A binder for this site must cover exposed aromatic and aliphatic side chains, satisfy backbone hydrogen-bonding groups along the target's strands, and accommodate several nearby arginines. The target is a DUF192 domain-containing protein from Pseudomonadota.

Target sequence: MRGGRVHFFDGARRVAGLAAQRTETLLERSRGLLGRDPLAAGDGLLITPCNAVHTFGMGYPIDLVYVARDRRVRKIVSGLRPRRLSWCPGAHAVLELAAGAAARLQLNEGLRMEWCDHA

Starting 92-residue minibinder: GPPVVVPAAAISPEAEEAAAAAEALENPPDRVKVAIVVMSDGKVVAKEEVEAEFNDNGEATDDSIEKVEKVTKRLAKKADGGPVRVAIFIIV

A model of the two together, with the target as the first chain:
């Protein structure tokens, strides 16, 4: 798993950003939040490639930001509760956030998401 | 232990092609196959496909959730003794 930042752009204007961890292996993608919880530290979890998320075994809701291959935000799911299965056809990545974070960051569909590794 | 969060499209070119095909559809299919894969020590030890229905918001229906949970619990028992991870994939 790799640490870095996620930035969101409206055109050339950066409108939001946060620290995040990025998955690199199938095992990390399969593990998701159920091993080490970056959301408790205020980080996002970027899972790629990915177009679906389940919350079996979780005890709290989360926000999802689905991103297409062209890096555009395709769908935002606010407060996905435990014991659910969510799917976004056409997504290539998903950013998992603490519940309420997408609203606090004022994220919306159509923003461009960029990943930056830690320097 | 409890199932893990799983990317649906990450493992095979067929899953990636299915995601691209669904993107091209005017209205993505409401009913799709879901592969439930149980892994132990980084290896697949069981898998089963079930049909699941998704609503207009892209969430699986309650009946589909119950079906997925039942299959997941049954497959997890086949990996007796060790910690397991559960991967769920959508196949269009």
């Amino acid at each position: 798993m790799r640490g870095g930042r996620v930035h969101f752009f409206d055109g050339a204007r950066r409108v939001a950003g946060l620290a995040a961890q990025r998955t690199e292996t199938l095992l990390e993608r399969s593990r998701g939040l159920l091993g080490r919880d970056p959301l408790a530290a205020g980080d996002g979890l970027l899972i790629t490639p990915c177009n679906a998320v389940h919350t079996f075994g979780m005890g709290y809701p989360i926000d999802l930001v689905y991103v297409a291959r062209d890096r555009r935000v395709r769908k935002i799911v606010s407060g996905l509760r435990p014991r659910r299965l969510s799917w976004c056809p056409g997504a290539h990545a998903v950013l998992e956030l603490a519940a309420g974070a997408a609203a606090r960051l004022q994220l919306n569909e159509g923003l461009r998401m960029e990943w930056c590794d830690h320097a | 232990g409890p199932p893990v969060v799983v990317p649906a499209a990450a493992i095979s070119p067929e899953a990636e092609e299915a995601a691209a095909a669904a993107e091209a559809l005017e209205n993505p299919p409401d009913r799709v196959k879901v592969a439930i894969v149980v892994m132990s020590d980084g290896k697949v030890v069981a898998k089963e496909e079930v049909e699941a229905e998704f609503n207009d918001n892209g969430e699986a229906t309650d009946d589909s959730i119950e079906k997925v949970e039942k299959v997941t619990k049954r497959l997890a028992k086949k990996a007796d003794g060790g910690p397991v991870r559960v991967a769920i994939f959508i196949i269009v």

Every structure here, and every gain, loss or lack of effect, is a computational estimate rather than a measurement. Each round mutates the current lead, the best design so far.

Round 1 makes Ile90→Tyr in the binder's fourth strand, where isoleucine rests against target Ala52 and Trp87. Computed binding goes down. Tyrosine keeps both partners, but the binder shifts and its Ile88 leaves target His54, suggesting that the larger ring fits poorly.

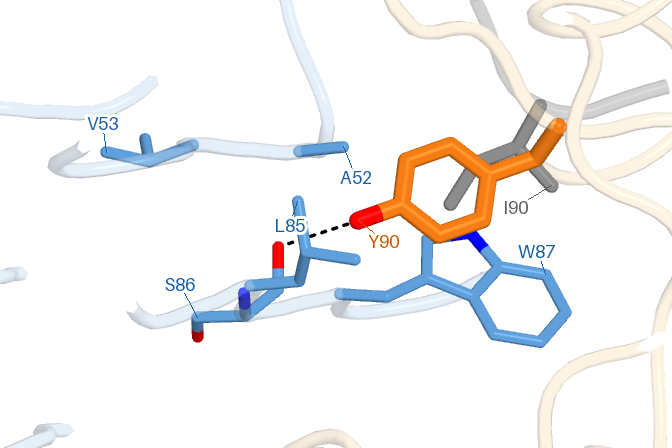
Ile90→Tyr near target Ala52 and Trp87, with the old side chain gray, the new one orange and target residues blue. Here and below, any dashes link polar atoms that lie close in one sampled model; a bond that most other predictions lack is treated as absent in the text.

Round 2 tries Met39→Leu in the second strand, where methionine grazes target Ser30. Predicted binding is essentially unchanged. The pose shifts and leucine finds no lasting partner, so the original contact probably contributes little.

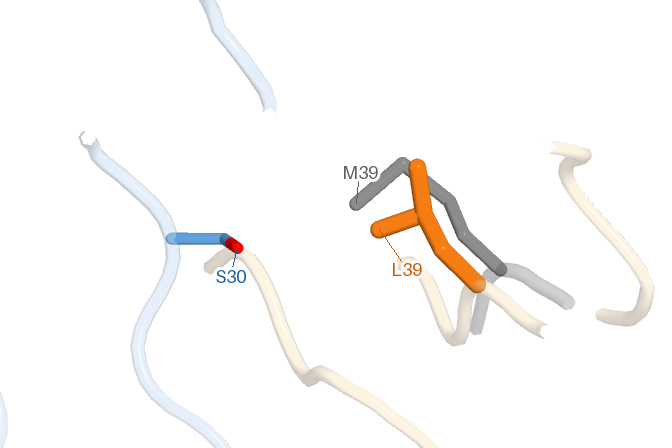
Met39→Leu beside target Ser30.

Round 3 combines first-strand Val5→Ala with the loop mutations Gly58→Gln and Ala60→Lys. The original backbones hydrogen-bond to target His54, Trp87 and Leu85, respectively. Computed binding drops sharply, and the binder can no longer be placed reliably. Longer loop side chains may obstruct backbone pairing, though no single mutation can be blamed.

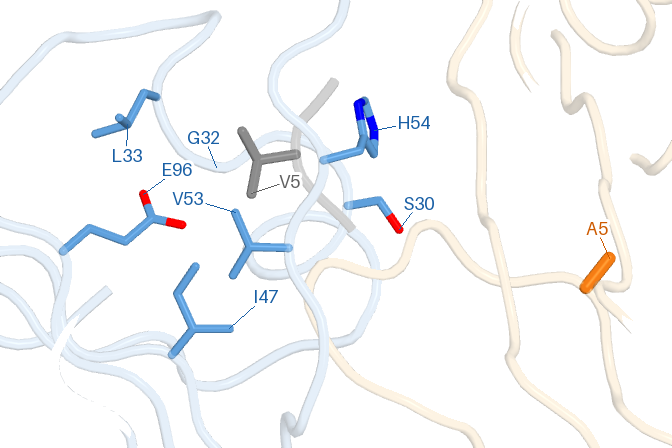
Val5→Ala, laid onto the earlier pose, near target Val53 and His54.

Round 4 makes Phe54→Trp at a binder loop position lying against target Leu85 and Trp87. The variant scores below the current lead. Tryptophan touches the same residues, so the contacts do not explain the loss.

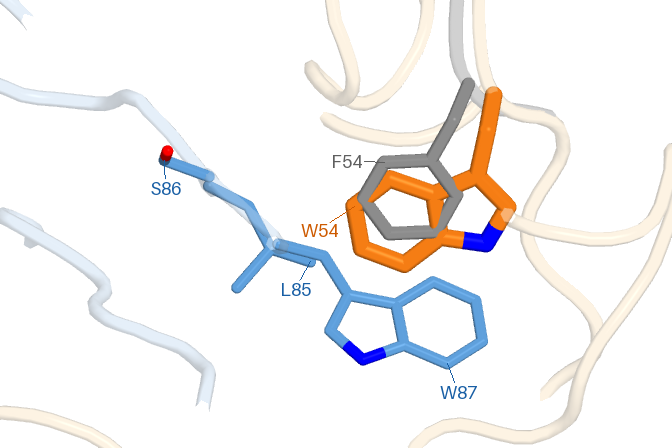
Phe54→Trp with target Leu85, Ser86 and Trp87.

In round 5, Ala10→Phe replaces a loop residue that touches target Arg29 and hydrogen-bonds to it through the backbone. Computed binding holds steady. The binder shifts and the ring meets target His54, apparently trading one contact for another of similar worth.

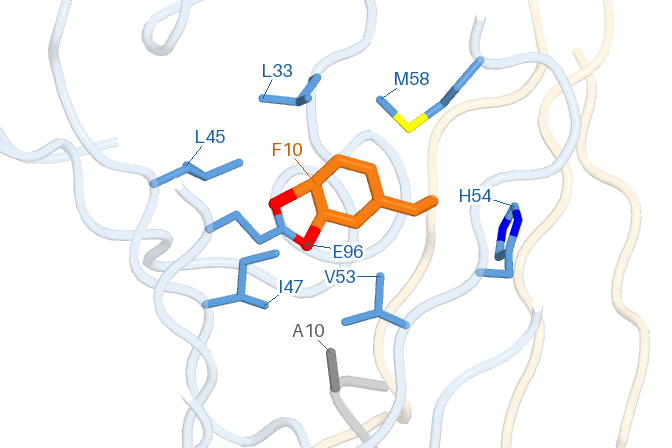
Ala10→Phe near target Ile47 and His54, with the old binder laid onto the new pose.

Round 6 applies Ile90→Lys to the strand position facing target Ala52 and Trp87. Predicted binding is reduced. Lysine reaches both, but binder Ile88 loses target Leu85 and binder Val92 loses target Trp87. Taken with the tyrosine result, this suggests a preference for a compact, branched hydrophobe.

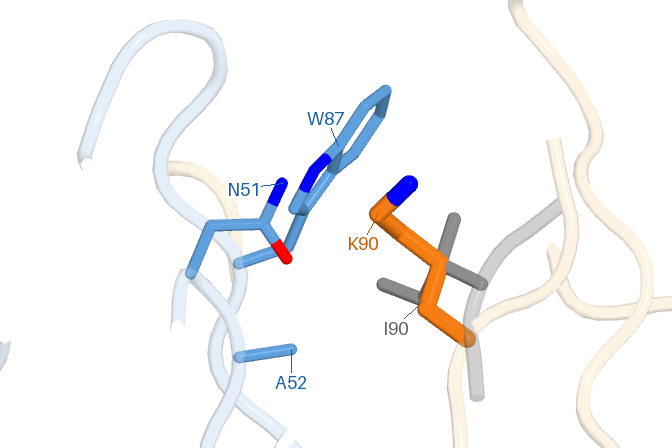
Ile90→Lys with target Asn51, Ala52 and Trp87.

Round 7 makes Val92→Asp at the binder's C-terminus, which leans on target Trp87. This is predicted to weaken binding. Aspartate holds no steady contact, probably because a carboxylate prefers water to an aromatic face.

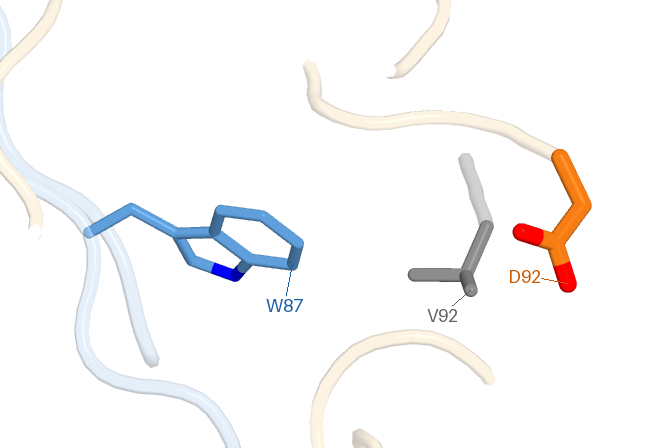
Val92→Asp beside target Trp87.

Round 8 tests Gly42→Asn at a loop position with no regular target partner. Computed binding goes up, and the variant becomes the current lead. Asparagine settles against target Leu27 while binder Arg85 gains target Leu34, plausibly extending the covered surface.

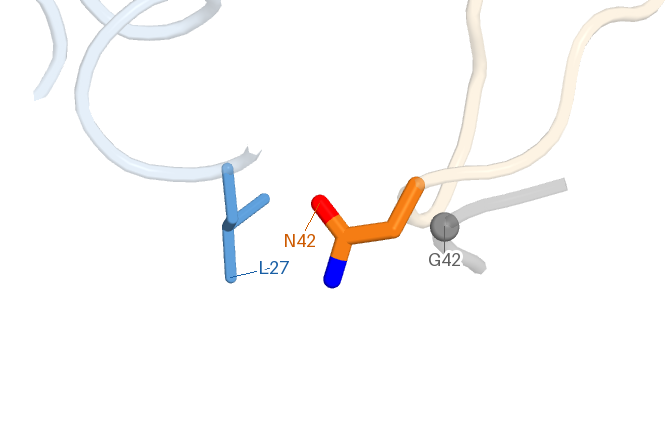
Gly42→Asn beside target Leu27.

Round 9 brings together the strand mutations Met39→Ile, Arg85→Trp and Ile88→Tyr. On the target, methionine touches Ser30, arginine meets Leu34 and the like-charged Arg31, and isoleucine covers His54, Phe56 and Leu85. The variant scores about level with the current lead and is set aside. Tryptophan lies against target Leu27 and Arg31, but position 39 disengages, tyrosine misses target Leu85, and binder Val86 loses its backbone hydrogen bond to target His54. Relief of charge repulsion may offset these losses.

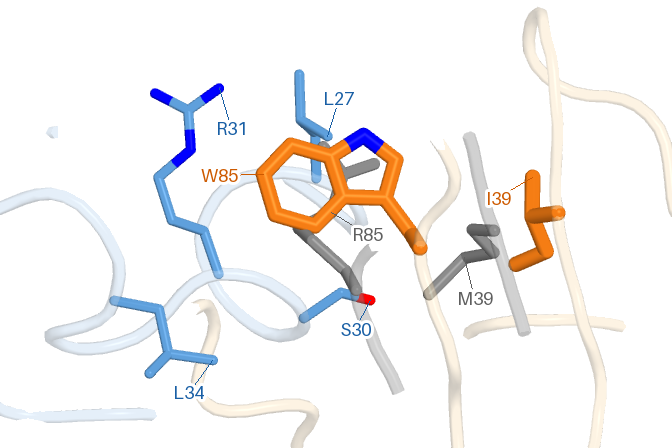
Arg85→Trp and Met39→Ile with target Leu27, Ser30, Arg31 and Leu34.

Round 10 makes Val86→His, where the fourth strand's backbone bonds to target His54. Predicted binding is reduced. Histidine only brushes target Leu34, and the shifted binder loses the contacts gained in round 8. A β-branched residue may hold this strand in place better.

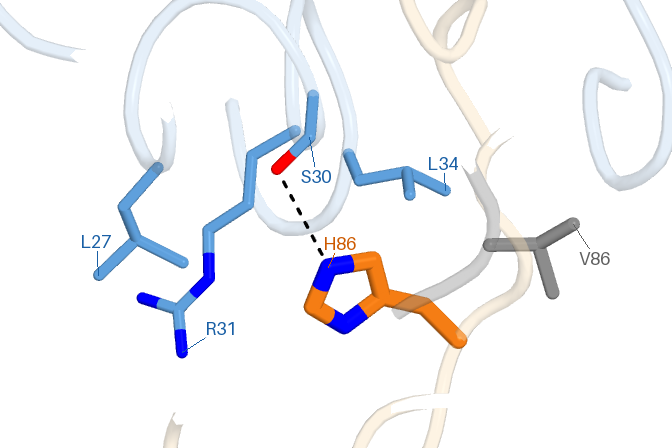
Val86→His near target Arg31 and Leu34, with the old binder laid onto the new pose.

Round 11 joins Pro7→Gly, Asn42→Gly and Phe54→Trp. The first-strand proline skims target Ser30, Arg31, Gly32 and His54; asparagine touches target Leu27, and phenylalanine target Leu85 and Trp87. Computed binding goes down. Binder Gly7 gains a backbone hydrogen bond to target His54 and tryptophan adds target Ser86, but the Leu27 contact disappears. Rounds 4 and 8 make positions 54 and 42 plausible contributors.

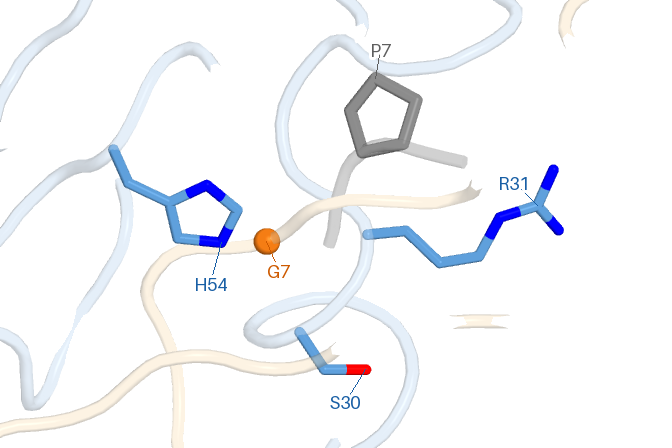
Pro7→Gly near target Ser30, Arg31 and His54, with the old binder laid onto the new pose.

Round 12 introduces Ile65→Asp in the second helix, against target Phe56, Arg84 and Leu85. It scores below the current lead. Aspartate forms a salt bridge with Arg84 and a hydrogen bond to the Leu85 backbone, but gives up Phe56. In this design, the polar gains apparently fail to repay the lost hydrophobic packing.

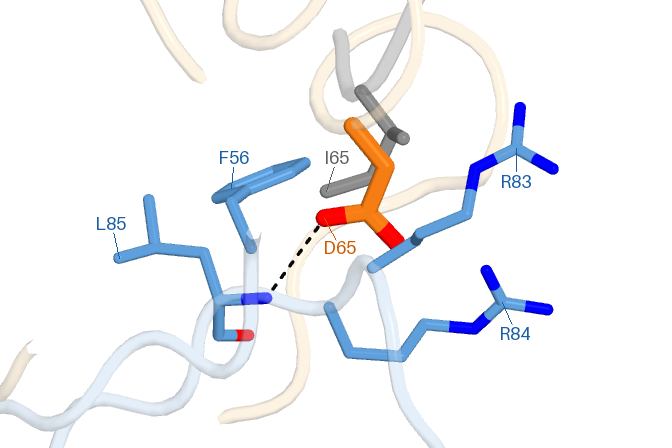
Ile65→Asp with target Phe56, Arg84 and Leu85.

Round 13 combines the loop mutations Ile11→Thr and Pro28→Ile with Val86→Ile, at positions contacting target Arg29, Pro89 and His54, respectively. Predicted binding is about the same, and none is kept. Threonine meets target Leu26, binder Ile28 adds target Trp87, and binder Ile86 preserves the backbone hydrogen bond, consistent with β-branching suiting that strand.

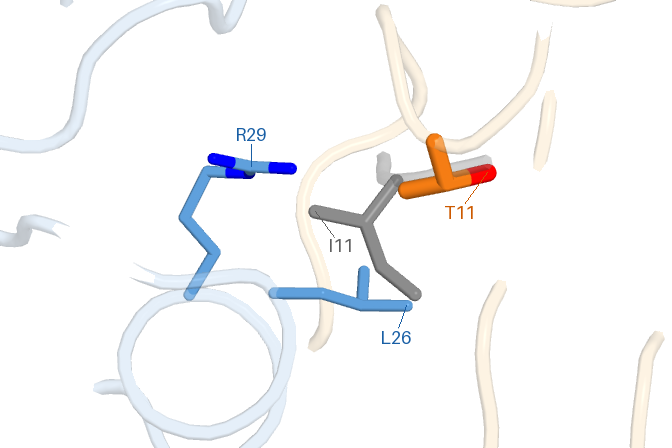
Ile11→Thr near target Leu26 and Arg29, with the old binder laid onto the new pose.

Round 14 makes Ala8→Glu, Phe54→Tyr and Ile65→Pro. The loop alanine lightly touches target Gly32 and His54, while the other two together cover target Phe56, Arg84, Leu85 and Trp87. The set is predicted to weaken binding. The binder docks differently, with glutamate unengaged, tyrosine hydrogen-bonded to the backbone of target Arg83, and proline touching only that arginine. Proline may distort the helix, but its effect is not isolated.

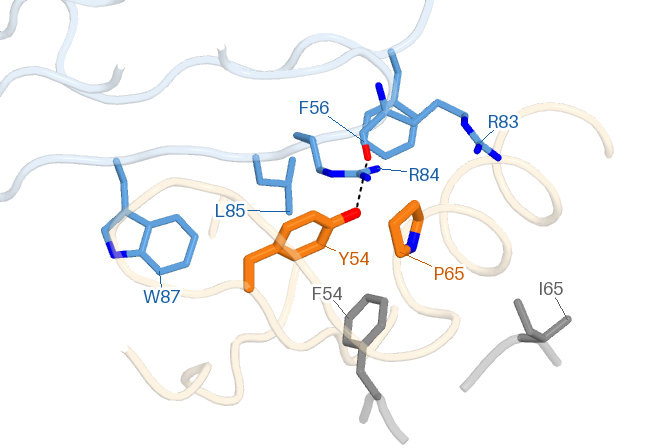
Phe54→Tyr and Ile65→Pro near target Phe56, Arg83 and Trp87, with the old binder laid onto the new pose.

Round 15 tries Ala19→Ile in the first helix, Gly82→Lys in a loop and Ile91→Val in the fourth strand. Only the alanine reaches the target, just grazing Asn51. Predicted binding is greatly improved, and all three join Asn42 in the current lead. Binder Ile19 nestles against target Pro49, Cys50 and Asn51, while the other two make no steady contact. As the pose shifts, binder Pro7 and Val86 pack against target His54 and binder Val34 against target Leu85. Binder Arg85 moves away from target Arg31, and binder Asn42 leaves target Leu27. Added packing and reduced repulsion are likely reasons, though the credit belongs to the whole set.

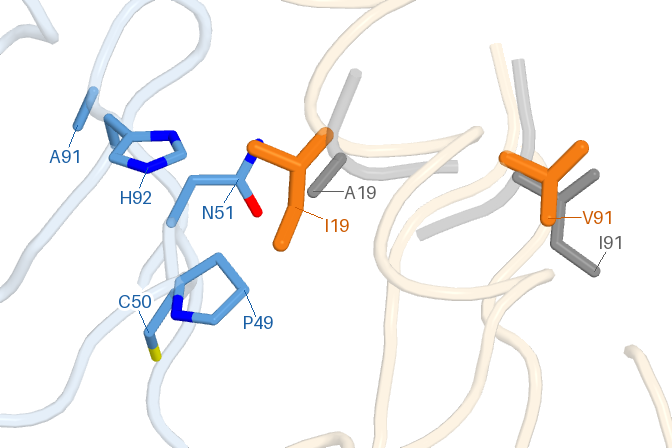
Ala19→Ile and Ile91→Val with target Pro49, Cys50 and Asn51.

Round 16 combines Ile65→Asp, Val84→Gly and Val86→His. Isoleucine covers target Phe56, Arg84 and Leu85; in the binder's fourth strand, Val84 has no steady partner and Val86 holds target His54. Computed binding falls steeply. Aspartate repeats its polar contacts and histidine hydrogen-bonds to His54, but the binder shifts, losing packing at its Pro7 and Val34. Removing two valines may loosen the strand.

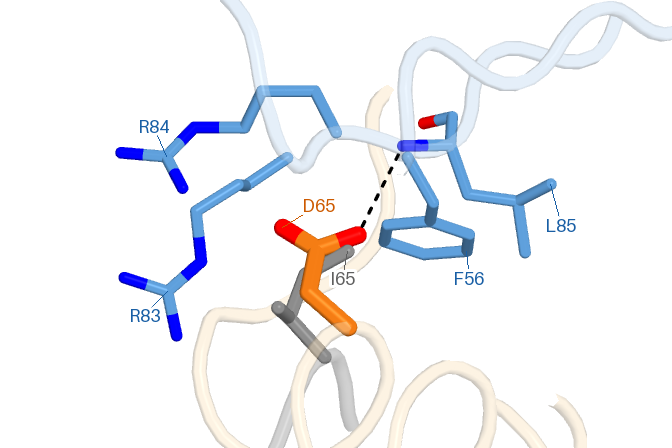
Ile65→Asp in the triple mutant, with target Phe56, Arg84 and Leu85.

Round 17 makes Ile65→Asp alone, replacing the same contacts with target Phe56, Arg84 and Leu85. Predicted binding is roughly unchanged, and the current lead stays. The salt bridge and hydrogen bond recur, and binder Val68 picks up target Leu85 as several other contacts to it lapse. The cost seen in round 12 therefore seems to depend on context, and round 16's drop probably requires one or both valine mutations.

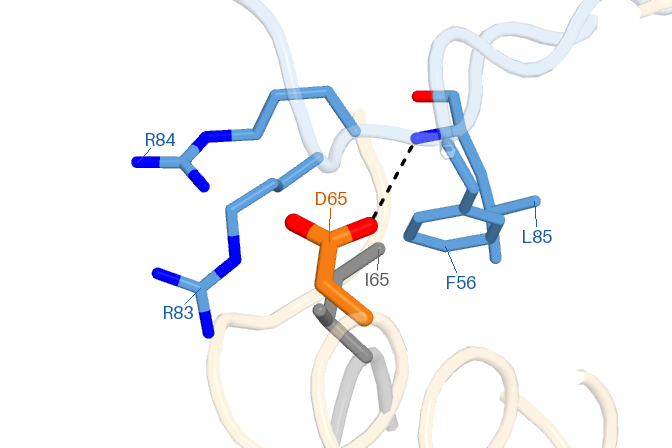
Ile65→Asp alone, with target Phe56, Arg84 and Leu85.

The best design comes from round 15. It carries Ala19→Ile, Gly42→Asn, Gly82→Lys and Ile91→Val, and scores far above the start with a confidently predicted interface.

Final sequence: GPPVVVPAAAISPEAEEAIAAAEALENPPDRVKVAIVVMSDNKVVAKEEVEAEFNDNGEATDDSIEKVEKVTKRLAKKADGKPVRVAIFIVV

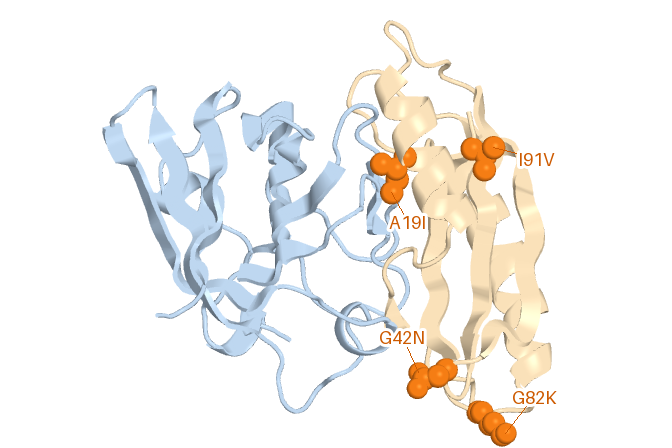
The final complex, with the target pale blue, the binder pale orange and side chains that differ from the start as orange spheres.

The predictions favor a binder that covers target Ala52, His54, Phe56, Leu85 and Trp87 with well-fitted hydrophobic side chains. On the binder, that means phenylalanine at 54, isoleucine at 90 and valine at 92, supported by Ile88 and Val68. Isoleucine is the safer choice at 65, since aspartate is tolerated only in the later design. Backbone hydrogen bonds from binder Gly58, Ala60 and Val86 appear to align this surface, while binder Glu23, Asp62 and Glu69 pair with target Arg69, Arg84 and Arg83.

The models also favor isoleucine at 19, against target Pro49 to Asn51, though it is tested only alongside binder Lys82 and Val91. Asparagine at 42 helps when introduced, even if its contact does not persist. The predictions discourage charge at binder positions 90 and 92, bulkier rings at 54 and 90, and histidine in place of a β-branched residue at 86. Less certainly, they argue against long side chains at 58 and 60, proline at 65 and glycine at 84.